# Refining a helical minibinder against a DUF7793 protein

A phenylalanine on one of the target's helices is the landmark of this site. An isoleucine, a methionine and an alanine lie nearby, with polar residues and loops around them. The target is a DUF7793 domain-containing protein from Adhaeribacter, possibly just one domain of it, and the binder is a 69-residue miniprotein that meets it with two helices.

Target sequence: MAVIYFQNNYLTLYHHAAESLGHPVWTGFASGDEHRNSVLECVKLIQEEKPQLWLTDNRKMKAVRKADQDWFTQEIIPIMAASYLRKFAVLISEDIFNQMAVENIYQQTTKINNFEMKFFDNEALALAWLKQAAI

Starting binder: NPLTKEEAKIKYKILLEGLVKLFKKMEKLGEEHKKDPEDKKVIRALESSNVSLDSALGFAEMYWKIINQ

Predicted complex (target, then binder):
Amino acid sequence: MAVIYFQNNYLTLYHHAAESLGHPVWTGFASGDEHRNSVLECVKLIQEEKPQLWLTDNRKMKAVRKADQDWFTQEIIPIMAASYLRKFAVLISEDIFNQMAVENIYQQTTKINNFEMKFFDNEALALAWLKQAAI
Amino acid sequence: NPLTKEEAKIKYKILLEGLVKLFKKMEKLGEEHKKDPEDKKVIRALESSNVSLDSALGFAEMYWKIINQ
């Protein structure tokens, strides 16, 4: 059963303990502290509960300010790369500018991630992929 | 940079198509803003659209450089 680990106006963060799954659902536009504090709650879940699987639902997420993208790449990606995460699924945003931001972060960080990362436009396919063994 | 010239061309085309839609959205938001200048939802949507435009300009420059190197 999923439990709401954290919620604000921009993020509902579920934890599925039985599946070792962190599951943020993003909505709308946030920037600066609004965005960064929400991301830090995801980091808190990663560090405390040590999930192996991640499903970020960006479908309703709007564009992310460039400075916040850079912050994520510089400050957050190294934490995630050192975590227990093994598979990271992205549900692609309806917002093309969010899509491009996330793809750019992936392209810039693919060499340092210790988890597989994959993009989906279908939630059932993302969940099926997450259930397959890593490697 | 891991993008090939061919990939950058595809992304550049998608970006331009997205910009057309963004400008149409911003025009509509501008009209709504004139009708009700204090509507916080419209103000927030304009702010989000400006972030989108700024991002799009950065990606356009990046893809253009890859295409033309």

Every structure and binding outcome here is a computer prediction, not a measurement. Each variant was made from, and compared with, the best design up to that point, called the template.

## 1. K25E and F59Y

Binder K25, on the first helix, sat near the like-charged K62 of the target. F59, on the second helix, lay against target M100, A101 and N104.

Predicted affinity was essentially unchanged, so the starting design remained the template. E25 made no lasting contact. Y59 kept the phenylalanine's neighbors and added a hydrogen bond to target Q69, while binder S55 lost its own bond to that residue. One bond may simply have been traded for another, and removing the charge repulsion brought no visible net benefit.

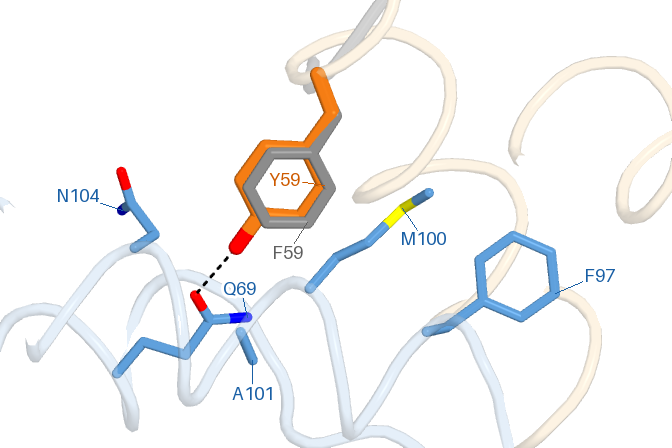
F59Y among target Q69, F97, M100, A101 and N104, with the old side chain in gray, the new one in orange and target residues in blue. Throughout, dashed lines are the polar contacts of just the one model drawn; the discussion ignores those that don't recur across predictions.

## 2. G18N and S48N

G18 in the binder's first helix only grazed target I96 and F97, and S48 in the second rested on target F29.

This pair also left predicted affinity about level and was not kept. N18 reached I96, N48 touched F29 and target K62, and binder V51 gained target V64. However, binder L15 lost F97 and R44 stopped leaning on F29, so gains and losses plausibly cancelled.

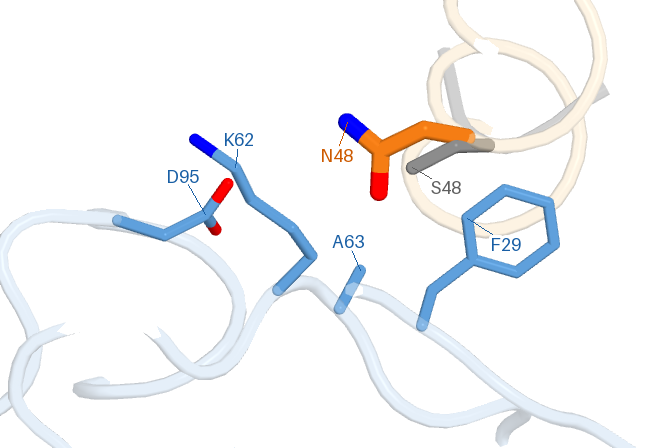
S48N beside target F29, K62, A63 and D95.

## 3. I14V and A56Y

Binder I14 covered target I96 and M100 from the first helix, while A56 faced target F97 from the second.

Predicted affinity decreased sharply. V14 held I96 but no longer reached M100, and Y56 still touched F97. Binder E47 also lost its contact with target F29, and S55 its bond to Q69. A tyrosine in an alanine's space may have pushed the helix outward, although the shorter valine could share the blame.

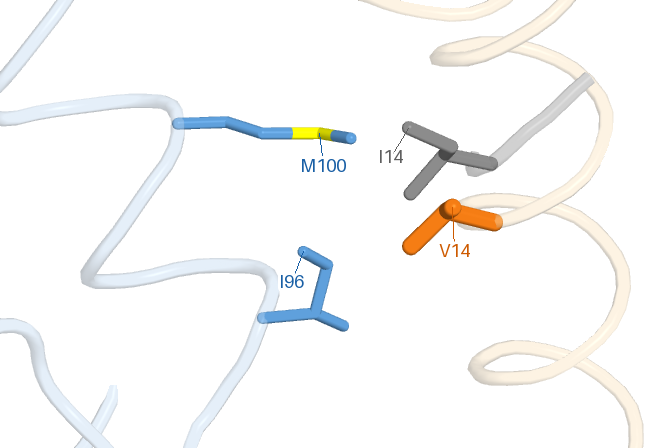
I14V with target I96 and M100.

## 4. L22Q and E47F

L22, on the binder's first helix, was another partner of target F97. E47, on the second, lay against target F29 and formed a salt bridge with R65.

The result was a large decrease in predicted affinity. No reliable binding pose emerged, so the new contacts were unknown. Either putting a polar amide beside F97 or giving up the salt bridge could have been costly.

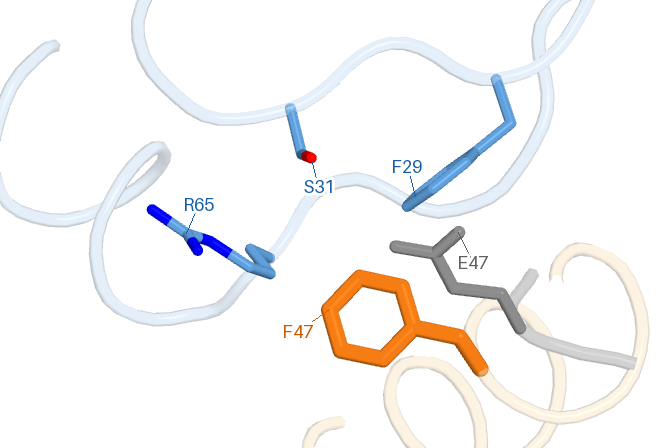
E47F near target F29, S31 and R65.

## 5. V51W and S52L

These neighbors on the binder's second helix faced different patches: V51 nestled among target F29, A63 and R65, and S52 touched target F97.

Predicted affinity decreased steeply here too, and the binder could not be placed with confidence. Both replacements added bulk where small residues already reached the target, which makes crowding a reasonable guess.

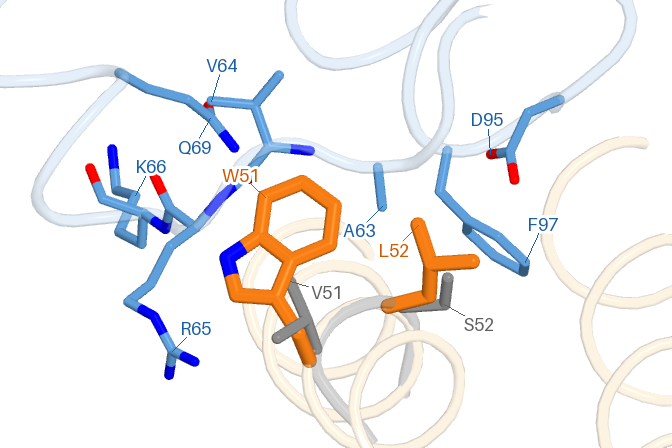
V51W and S52L, laid onto the earlier design's pose, with target A63, V64, R65, K66, Q69, D95 and F97.

## 6. L15F and S55T

Binder L15 bridged target F97 and M100 from the first helix. S55, on the second, hydrogen-bonded to target Q69.

The variant showed a decrease in predicted affinity. F15 kept both hydrophobic partners, whereas T55 lost the bond and only brushed target V64, Q69 and F97. Threonine's extra methyl group may have turned its hydroxyl away, but a cost from the larger F15 could not be excluded.

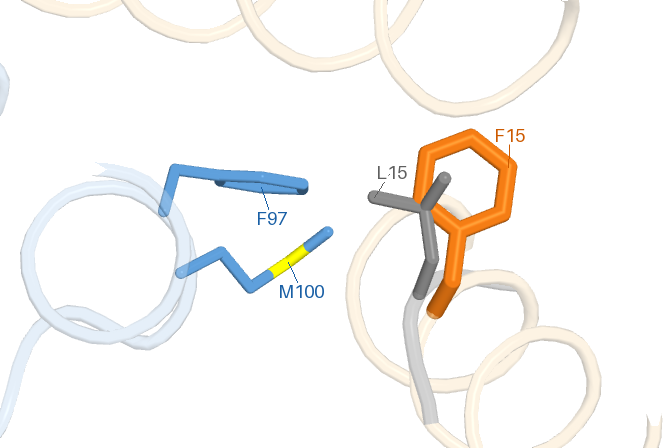
L15F against target F97 and M100.

## 7. E32A and F59L

E32, on the binder's first helix, had no persistent contact with the target. F59 lay against target M100, A101 and N104.

Predicted affinity increased, and this variant became the template. A32 stayed clear of the target, and L59 kept the same partners with a smaller side chain. Binder V51 gained target V64 and D54 gained a hydrogen bond to the backbone of target K66, while R44 lost its bond to target Y10. Leucine may have let the second helix settle more closely, though its effect was not separated from that of E32A.

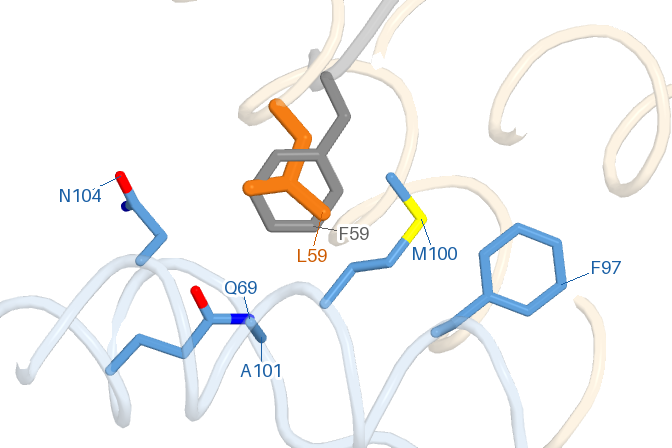
F59L among target Q69, F97, M100, A101 and N104.

## 8. D54Q

D54, on the binder's second helix, now hydrogen-bonded to the backbone of target K66.

This single replacement decreased predicted affinity greatly. Q54 found no stable partner and binder I14 lost target M100, although R44 regained its bond to Y10. A short carboxylate is well suited to accepting a bond from a backbone NH, and the longer, neutral glutamine probably could not reproduce that fit.

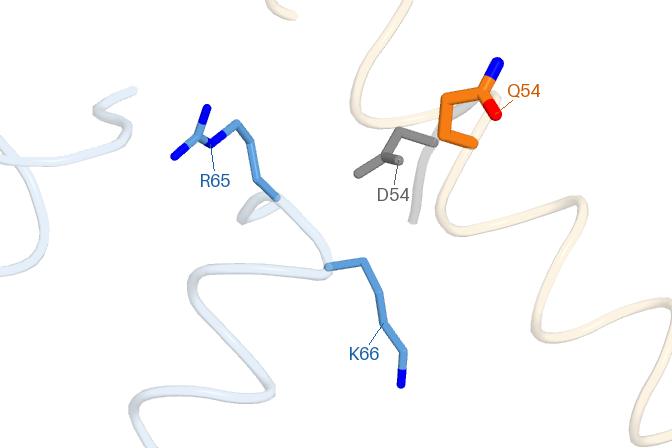
D54Q beside target R65 and K66.

## 9. E31K and M62V

Binder E31, on the first helix, did not engage the target, and M62, on the second, leaned on target N104.

An increase in predicted affinity made this the new template. K31 likewise stayed off the target, and V62 only skimmed N104. The contacts did not explain the gain, and neither replacement could be credited alone.

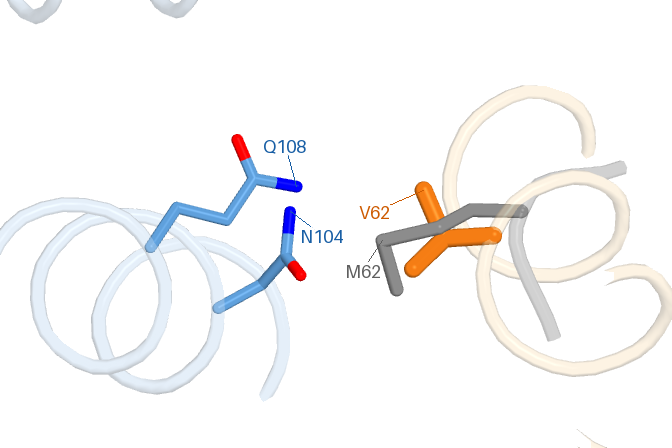
M62V near target N104 and Q108.

## 10. D54Y

Binder D54, still bonded to the backbone of target K66, was exchanged for an aromatic residue.

Predicted affinity decreased by a wide margin. Like glutamine, tyrosine lost the bond and made no lasting contact in return. Together, the two results suggested that aspartate's short reach and negative charge suited this loop, which carries the basic R65 and K66.

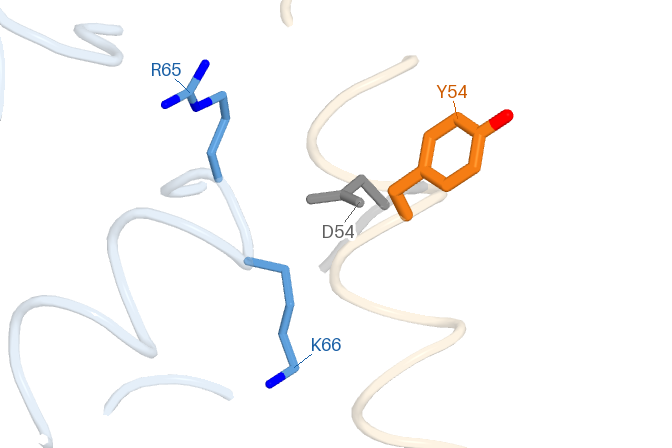
D54Y beside target R65 and K66.

## 11. L3F and L19K

L3, in the binder's N-terminal loop, lightly touched target Q107. L19, on the first helix, sat against target F97.

A large decrease in predicted affinity followed. F3 and binder P2 both settled against Q107, and binder K11 took up target M100 as I14 lost it. K19 kept only a glancing contact with F97. Replacing a hydrophobic neighbor of that ring with a charged one probably outweighed the additions at the edge.

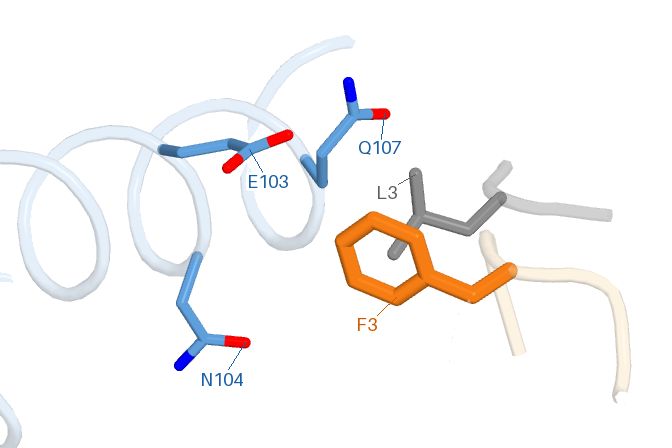
L3F near target E103, N104 and Q107.

## 12. P2G

Binder P2, in the same loop, made only slight contact with target Q107.

Predicted affinity hardly moved, and proline was retained. G2 brushed Q107 just as lightly, suggesting that this position contributed little to the interface.

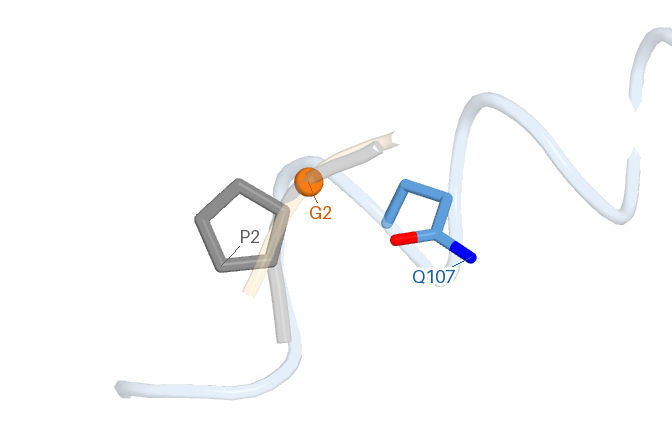
P2G beside target Q107.

## 13. L59E

Binder L59 occupied the patch formed by target M100, A101 and N104.

With glutamate there, predicted affinity decreased. The binder adopted a different pose, in which E59 had no regular contact with the target. Burying a carboxylate against methionine and alanine would cost it its surrounding water, which likely disfavored the original arrangement.

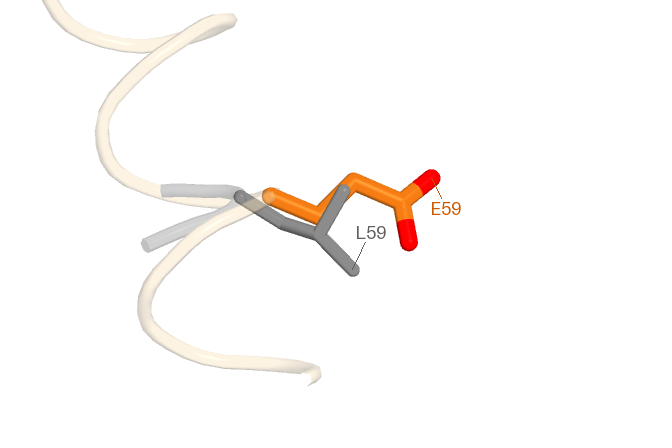
L59E, with the earlier binder laid onto the variant's pose and no target residue close enough to be drawn.

## 14. G18A

G18, midway along the binder's first helix, only just reached target F97.

Predicted affinity increased, and the replacement was carried into the template. A18 made a full contact with F97. Its methyl group probably filled a small gap beside the ring, and alanine also favors a helix more than glycine does. The larger, polar asparagine in variant 2 had met I96 instead.

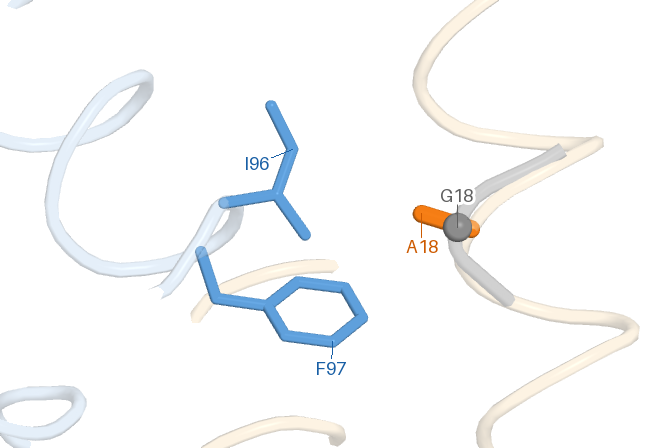
G18A with target I96 and F97.

## 15. I14Y and V51W

In this template, binder I14 touched target M100, and V51 sat among target F29, A63, V64 and R65.

The pair decreased predicted affinity severely. Y14 lost hold of the target. W51 kept F29 and R65 and reached target S31, but left A63 and V64, while binder E47 regained F29. Tryptophan seemed too large for the valine's niche. That agreed with variant 5, although V51W was never tested alone.

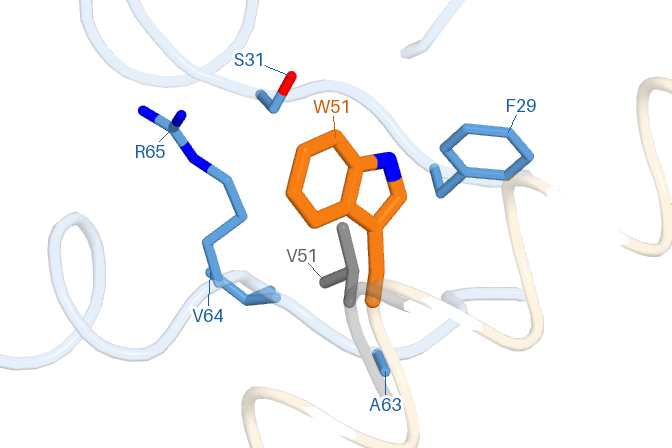
V51W among target F29, S31, A63, V64 and R65.

## 16. S55V and Y63D

On the binder's second helix, S55 hydrogen-bonded to target Q69 and Y63 lay over target M100.

Predicted affinity decreased with these replacements. V55, lacking a hydroxyl, merely grazed Q69 and its surroundings, and D63 no longer engaged the target. Binder D54 lost its bond to K66, L59 lost A101 and L3 lost Q107, while K25 approached the like-charged target K62. Binder K11 gained M100 and R44 formed a salt bridge with target E34, but these apparently could not offset the lost bonds and hydrophobic cover.

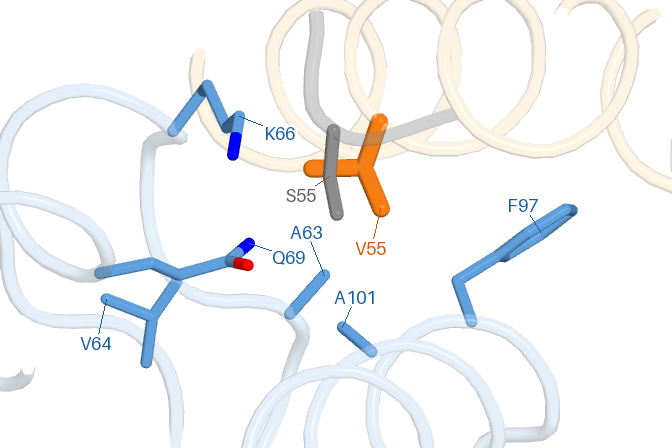
S55V among target A63, V64, K66, Q69, F97 and A101.

## 17. L22I

Binder L22, resting against target F97, was exchanged for its isomer.

The decrease in predicted affinity was large. I22 still touched F97, and binder K11 and E47 even gained contacts with target M100 and F29, respectively. The contacts therefore offered no explanation. Isoleucine branches closer to the backbone and may have fitted less well within the helix or against the ring.

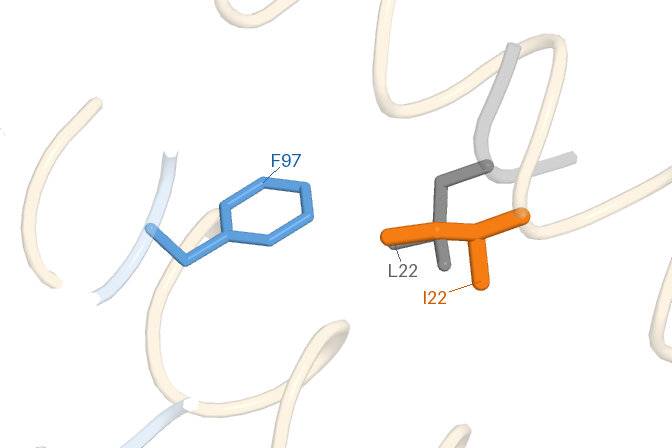
L22I against target F97.

## 18. L59Y

Binder L59, facing target M100, A101 and N104, was replaced by tyrosine.

Predicted affinity decreased substantially. Y59 kept those partners and bonded to target Q69, and binder R44 paired with target E34. Across the interface, however, binder L3 lost Q107, I14 lost M100 and L15 lost F97, as though the ring had propped the first helix away. Tyrosine had looked neutral in variant 1, but there it replaced a similarly bulky phenylalanine and came with K25E.

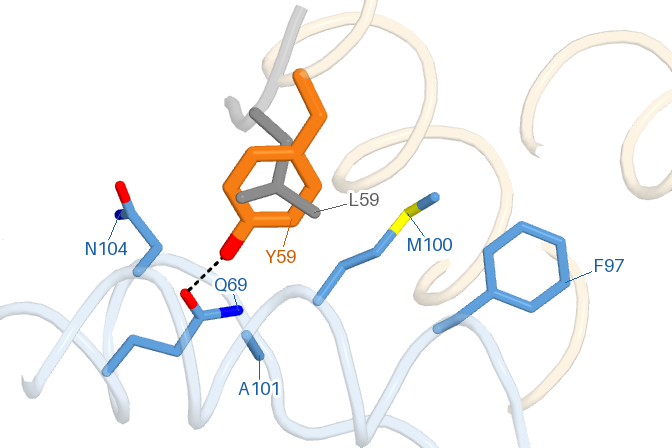
L59Y among target Q69, F97, M100, A101 and N104.

## 19. K11Y and I14S

On the binder's first helix, K11 formed a salt bridge with target E103, and I14 touched target M100.

This variant decreased predicted affinity. Y11 only skimmed M100, and S14 made no sustained contact. Losing both the charge pair and a hydrophobic contact was the likely cause, with the share of each unknown.

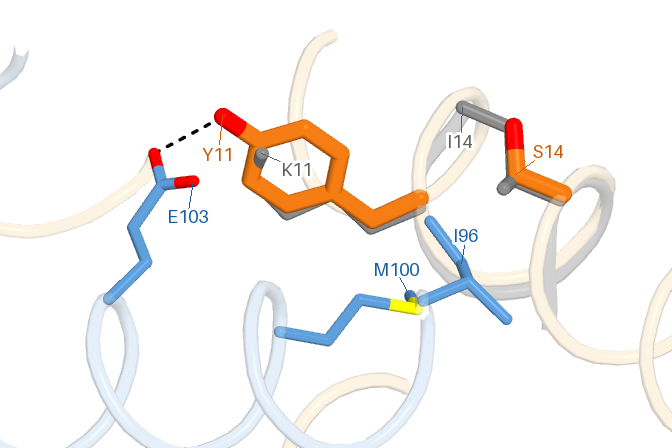
K11Y and I14S with target I96, M100 and E103.

## The resulting design

Variant 14 was the best overall, carrying G18A, E31K, E32A, F59L and M62V. Its predicted affinity was far higher than that of the starting design, and its interface was modelled with confidence.

Final binder: NPLTKEEAKIKYKILLEALVKLFKKMEKLGKAHKKDPEDKKVIRALESSNVSLDSALGLAEVYWKIINQ

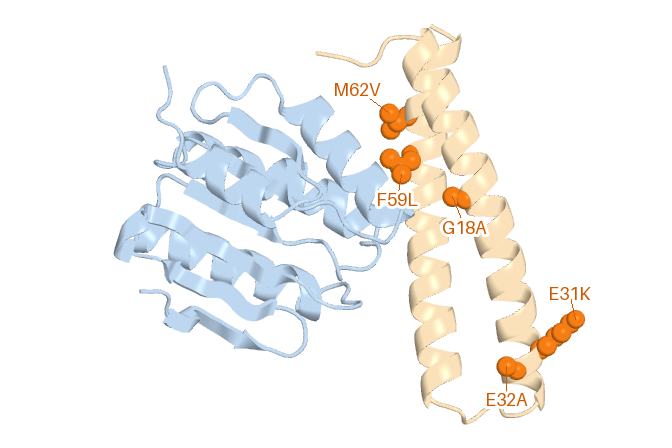
The whole final complex, with the target in pale blue, the binder in pale orange and side chains that differ from the start as orange spheres.

## What this target wants from a binder

The predictions favored a close, mostly hydrophobic fit around target F97 and M100. Binder L15, A18, L22, S52 and A56 surrounded F97, while I14, L15, L59 and Y63 covered M100. Single replacements gave the clearest preferences: alanine over glycine at 18, leucine over isoleucine at 22, and leucine over tyrosine or glutamate at 59.

At the target's loops, they favored compact side chains, above all aspartate at binder position 54 for the backbone of K66. Paired replacements gave weaker support for valine at 51, serine at 55 to bond with target Q69, and lysine at 11 to pair with target E103.

The changes to avoid, by these predictions, were large rings at binder positions 51, 54, 56 and 59, and charged side chains facing the hydrophobic center, with the evidence at 51 and 56 coming only from pairs. New contacts at the rim did not rescue variants that disturbed that center.